User: The target is acetoacetate decarboxylase from leotiomyceta, possibly a single domain of it: MLVGNIPSVTLYNAVPIFAPAYRPAAFPSRFSDINCIVVKYRTDGTHVRTLLPDNLTIEDKPIITTRLISYGCSPIGPYHELLQSVEVEFNGTKYDYSLLIILDNEDAAYSGRELWGSPKVLGSFDFPKDGVYGFYRGRVCRPSDFPIADILFKPTVLLDIEEHVEPNLNTLFLRILPSPMPDKSPHIRQFTEVEFKLQHRQIWEGVASINFPSQSTFDPLHLTPVEEYISAHYSRGTSATITPVDIHNF

The starting design is a 70-residue minibinder: GKLYLTPKEMDEIDSADEVIAELFGDYVSKEDLKEMLEYVRKKHSPKKYNREEHQKALAIALEWYHRKFI

The two are predicted to dock like this:
């Protein structure tokens, strides 16, 4: 008869020792060689409220941010992401609440879901780094060949980096560890709070057009349709850091 | 045509047709540009042309391009 050799108090990862763990070695986590389309728009709050826990509040026409990102360099290599978030208020403070993240790197998906509760799922991307016909275009499919987002950006003006004011809202992720037992409460229910800091090499303002062609309940981007575009930007050569800020249990 | 403009260049253009031709003209056919301009004129006819009104016109032009080719 043999007893296991790992002291239980030393078990911190979401997986057994034999399985790969994707926890960052240190914070802040650093990313570079980023190209990104960022579109802000207003949508109908009556649809968005159906996607939110009841301790968050939104405007009647809340601001959605859609980010289509190419990471040239990251702790886990290059990959792409589409991030959909909505501005919310929680306990008197404004945040970007993450609704859905689609990406094409499974290590980043596991890491984000396990560590942060970030709402990451796999998809495929067509997002040429150098643009097409004087504009930048991104197409996201989930599954392959099934379009769920199609984003077009036309640059109009190159901005002076010194004049560009970077958004300063921290991000909230909903982190739930559900119980495997029927009808039991989740083991963990919290928001994780993260700071993203960005430095751009070049940034353009422009105009954007977004289509969300899917009406799938599994990828509900159609519940955040564009009612009014606010702004659109394309950045190049961007670096970013990710820093944990807080945990909000409820 | 150009990929993008400086802020001064954008401010100096005084028609929606010109800003659209400048930013899209090298990237669509002459026939498509004509159709794009007609679409924009139908939806956007401001009394003044400034940077804000140019951005609105360009957004409508991009919407037309997106519907036609994407």

Where does it sit?

Expert: It lies across the target's strands, mainly D150 to L158 and W204 to N211, and reaches the Y133 to F135 loop. Binder helix 4 runs over the strands, presenting R51, Q55, L58, A59, L62, Y65 and H66. The binder's N-terminal loop pairs its L5 backbone with that of target T156, while binder L23 and Y27 touch target T156 and the target loop, respectively.

All structures here, and every gain, loss or tie, are computed estimates rather than measurements. Each mutant is compared with the reference, the best design so far.

User: What does L62Q do?

Expert: Predicted affinity falls sharply. Binder L62 nestles among target L152, K154, V207, A208 and S209. Glutamine hydrogen-bonds to S209 and the L152 backbone but loses contact with K154, and binder H66 loses its bond to target D150. The new bonds probably cannot repay the cost of burying an amide in this largely nonpolar patch.

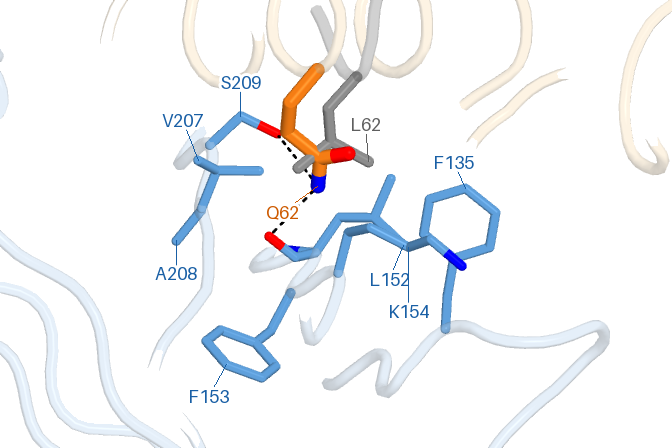
L62Q, with the old side chain gray, the new one orange, and target residues including L152, V207 and S209 blue. The close-ups each come from a single predicted structure, whose polar contacts are dashed; the description keeps to bonds found in a majority of the models.

User: What about M10N/I70D?

Expert: Predicted affinity is essentially unchanged, so the reference stays. In binder helix 1, N10 keeps methionine's contact with target V157 but not T156. At the binder's C-terminus, D70 gives up isoleucine's contact with target R137 and approaches the like-charged D150. New backbone hydrogen bonds from binder L5 and F69 to target L158 and R137 may offset these costs.

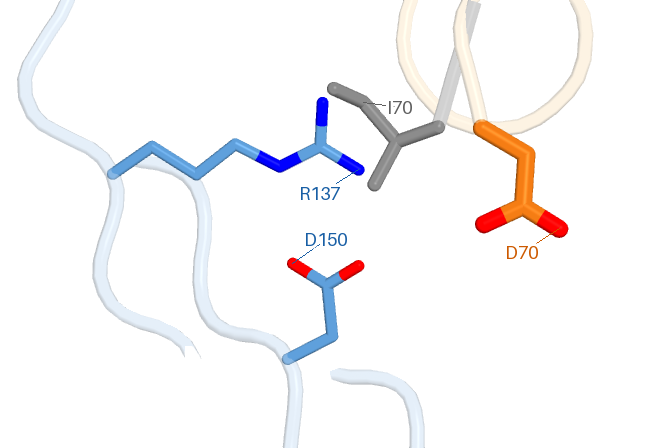
I70D beside target R137 and D150.

User: And L23V/A59I?

Expert: This pair underperforms in silico. In binder helix 2, V23 touches target K154 but loses leucine's contact with T156 and its backbone hydrogen bond to K154. Binder L3 also lets go of target G134 and K154. In helix 4, I59 keeps alanine's contact with target V207 and adds Y229. This mutant alone cannot separate the two effects.

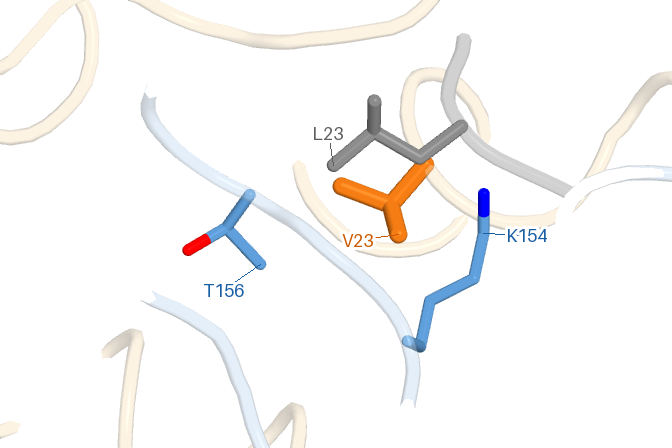
L23V beside target K154 and T156.

User: How does Q55M/I70S fare?

Expert: Predicted affinity rises, and both mutations enter the reference. Binder Q55 hydrogen-bonds to target T156 and E205, whereas methionine lies against T156, E205 and G206. S70 only grazes target R137 and R139, and the binder's F69 backbone gains a bond to R137. Nonpolar packing may suit position 55 better than polar bonds that compete with water, but either mutation could be responsible.

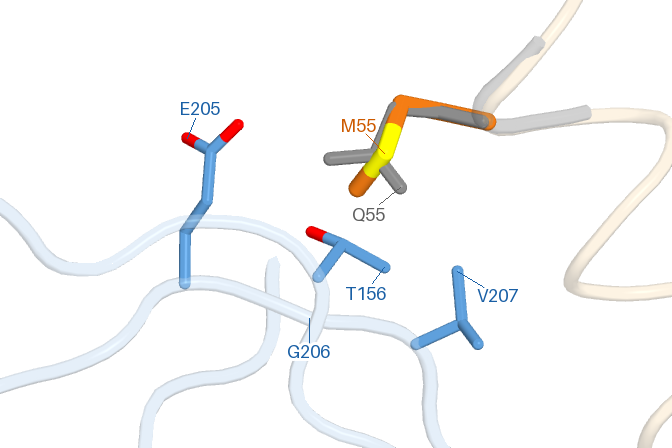
Q55M with target T156, E205, G206 and V207.

User: What does L23V do on its own?

Expert: It is disfavored by the calculation. Valine again trades the contact with target T156 and the backbone bond to K154 for simple contact with K154, and binder L3 again loses target G134 and K154. A shorter, beta-branched side chain seems to support the neighboring N-terminal loop less well.

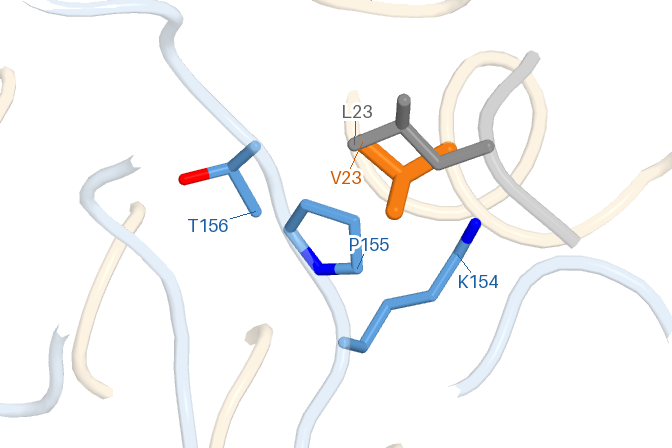
L23V with target K154, P155 and T156.

User: What happens with Y27Q?

Expert: Predicted affinity falls. Y27, in a binder loop, rests against target Y133, G134 and F135. Glutamine keeps both aromatic neighbors but misses G134, and binder L3 loses target G134 and K154. A broad ring probably covers this target loop better than a flexible amide.

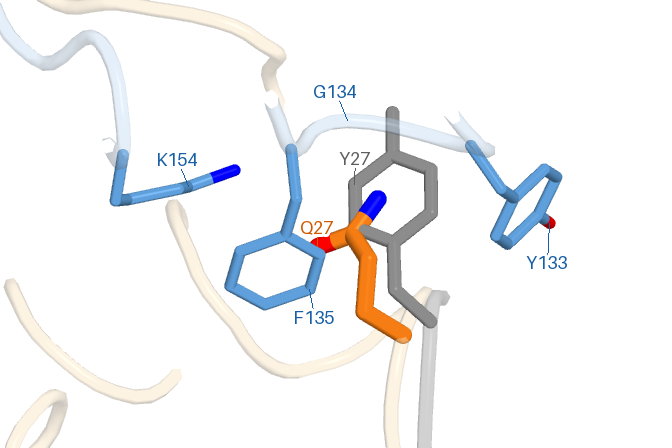
Y27Q with target Y133, G134, F135 and K154.

User: And E53S?

Expert: This mutant outperforms the reference in silico and replaces it. Neither glutamate nor serine at this position in binder helix 4 touches the target consistently, so the contacts do not explain the gain.

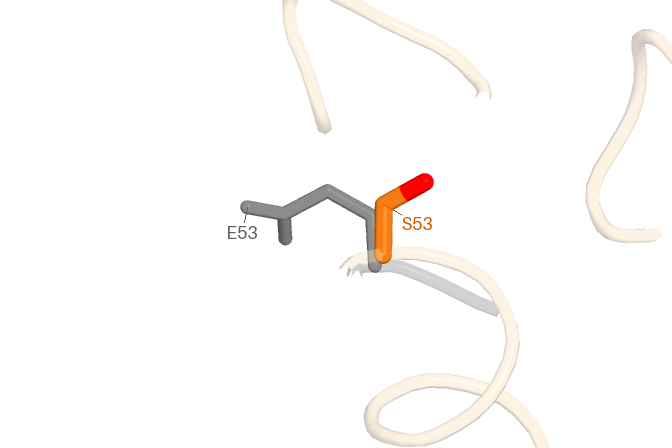
E53S, with no target residue near enough to draw.

User: What about R67N?

Expert: The calculation finds little difference, and R67 stays. This position in binder helix 4 makes no lasting target contact with either side chain, so its charge appears dispensable.

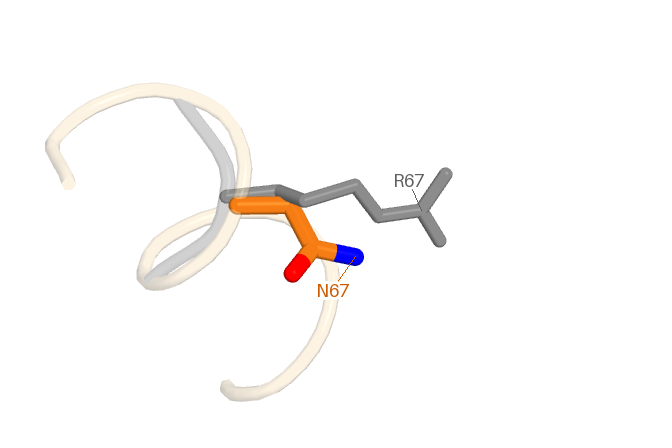
R67N, with no target residue within drawing range.

User: How does L3I compare?

Expert: Predicted affinity holds steady, and leucine is retained. Isoleucine loses leucine's contacts with target G134 and P155 but preserves the binder's backbone hydrogen bond to K154. That suggests the main chain matters more here than the side chain's shape.

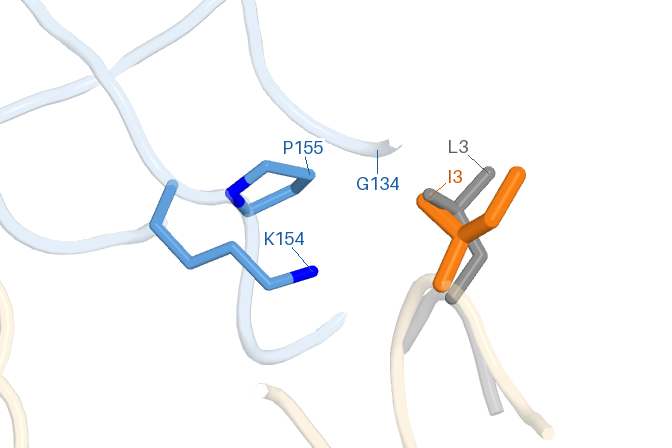
L3I beside target G134, K154 and P155.

User: What does Y27M/R51L do?

Expert: It is strongly disfavored by the calculation. It removes both the binder ring that covers target Y133 to F135 and the helix 4 arginine that forms a salt bridge with target E205. The mutant cannot be placed reliably on the target, so its new contacts are unknown, and neither mutation can be singled out.

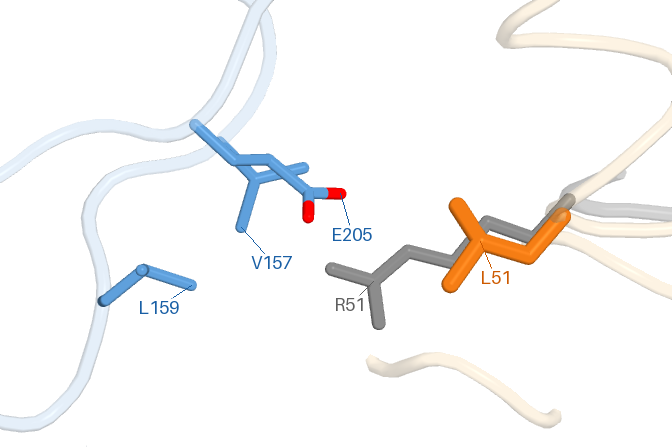
R51L, overlaid on the earlier design's pose, with target V157, L159 and E205.

User: And L23K?

Expert: Predicted affinity falls steeply. Lysine keeps the backbone bond to target K154 and the contact with T156, and even adds contact with K154 and a bond to the T156 backbone. However, binder L3 loses target G134, K154 and P155. As with valine, replacing leucine appears to unsettle the N-terminal loop, and confining a charge here may cost more still.

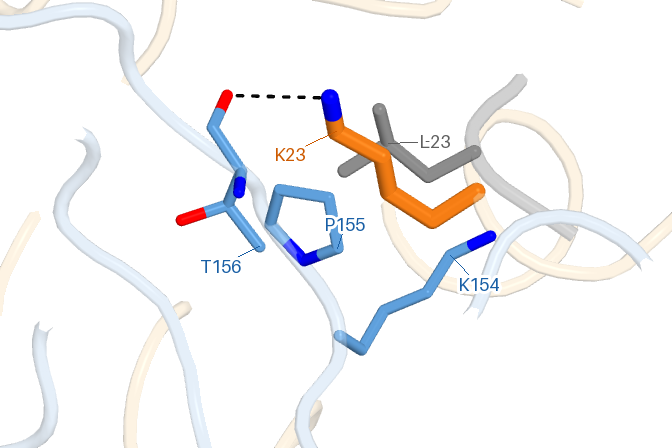
L23K with target K154, P155 and T156.

User: How does Y27W/H66Y fare?

Expert: It underperforms in silico. Binder W27 touches the same target loop residues as tyrosine. Binder H66 hydrogen-bonds to target D150, S209 and N211, whereas Y66 keeps only the D150 bond and loses contact with L152, S209 and I210. The binder's F69 backbone also loses target R137. The disrupted histidine network is the likelier cause, though neither mutation is tested alone.

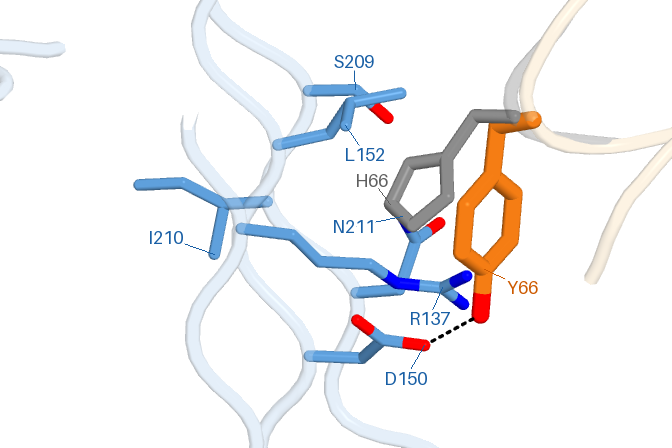
H66Y with target residues including D150, L152, S209 and N211.

User: What happens with F69L?

Expert: The calculation favors it, and it joins the reference. Near the end of binder helix 4, F69 offers a backbone bond to target R137, while leucine instead settles against R137 and L152. Binder Y65 loses L152, but binder V28, L62 and H66 gain target F135, F153 and I151, respectively. The smaller side chain may let the helix seat more closely.

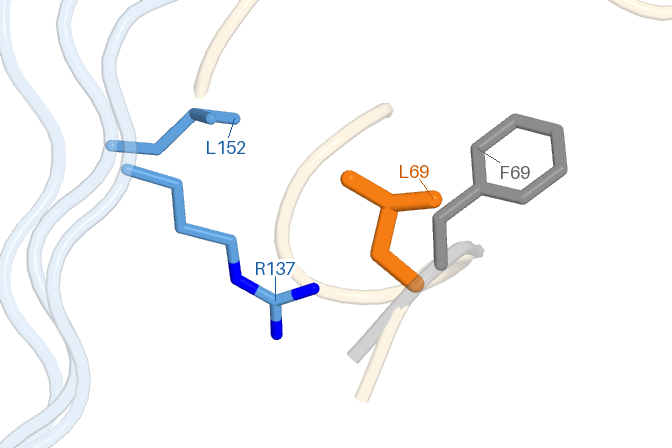
F69L beside target R137 and L152.

User: What about L62W?

Expert: Predicted affinity falls a long way. Binder L62 is enclosed by target F135, L152 to K154 and V207 to S209. The mutant has no dependable modelled placement, so its contacts cannot be read, but tryptophan is plausibly too bulky. Together with L62Q, this suggests that both size and nonpolar character matter.

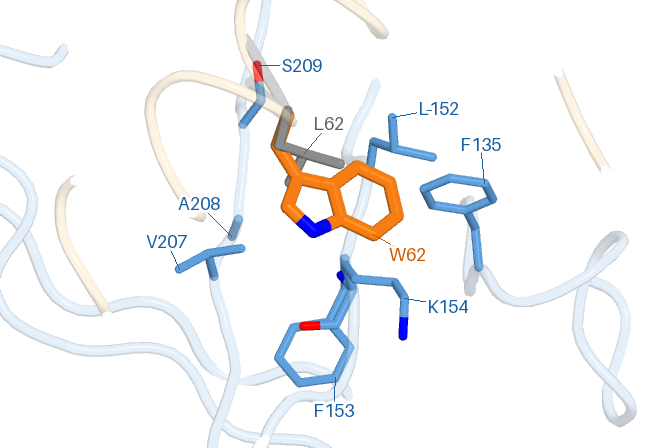
L62W, overlaid on the earlier design's pose, with target residues including F135, L152 and V207.

User: And L3E?

Expert: It roughly ties in silico, leaving the reference unchanged. Like isoleucine, glutamate loses target G134 and P155 while keeping the backbone bond to K154, and binder Y4 picks up P155. Even a charge seems tolerable when that bond survives.

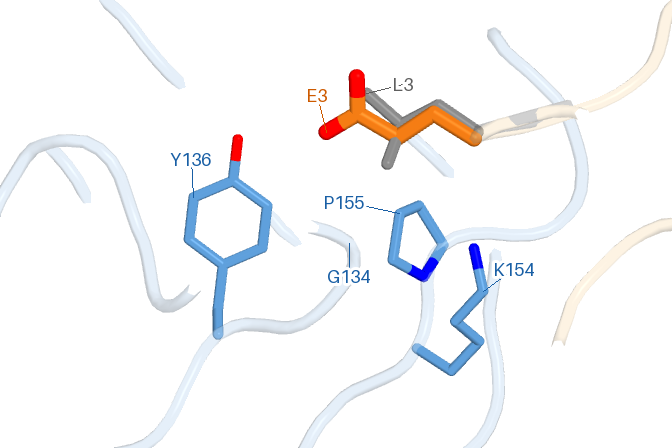
L3E with target G134, Y136, K154 and P155.

User: Which design comes out best overall?

Expert: The one carrying E53S/Q55M/F69L/I70S, which far outperforms the start in silico and has a confidently predicted interface: GKLYLTPKEMDEIDSADEVIAELFGDYVSKEDLKEMLEYVRKKHSPKKYNRESHMKALAIALEWYHRKLS

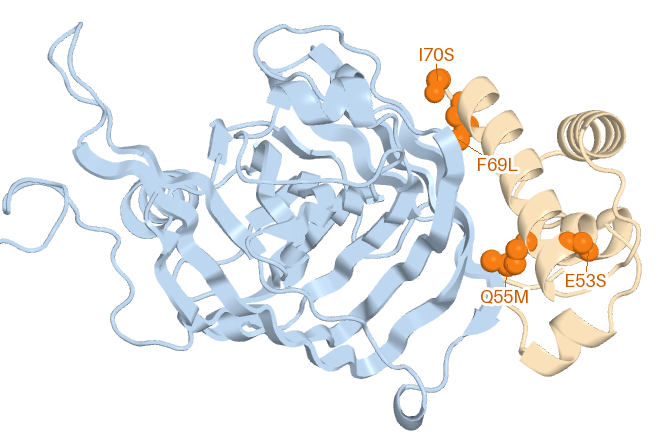
The final complex, with the target pale blue, the binder pale orange, and side chains that differ from the start as orange spheres.

User: What does this target want from a binder?

Expert: The predictions favor a helix that lays well-fitted nonpolar side chains across the target's strands. Binder L62 sits centrally against target L152 and V207, and leucine is preferred to phenylalanine at 69. Binder M55, favored together with S70, covers target T156, E205 and G206. Polar contacts flank this core: binder H66 with target D150, S209 and N211, and binder R51 with target E205, though both are changed only in double mutants. Serine at 53 is favored for reasons the contacts do not reveal.

Elsewhere on the binder, the predictions favor leucine at 23, a ring such as tyrosine at 27, and an N-terminal backbone bonded to target K154 and T156. Positions 3 and 67 tolerate the substitutions tried. The calculation disfavors glutamine or tryptophan at 62, valine or lysine at 23, glutamine at 27, and the pairs that remove R51 or H66. As L62Q and L23K illustrate, a new hydrogen bond need not raise predicted affinity when it comes at the expense of a well-placed leucine.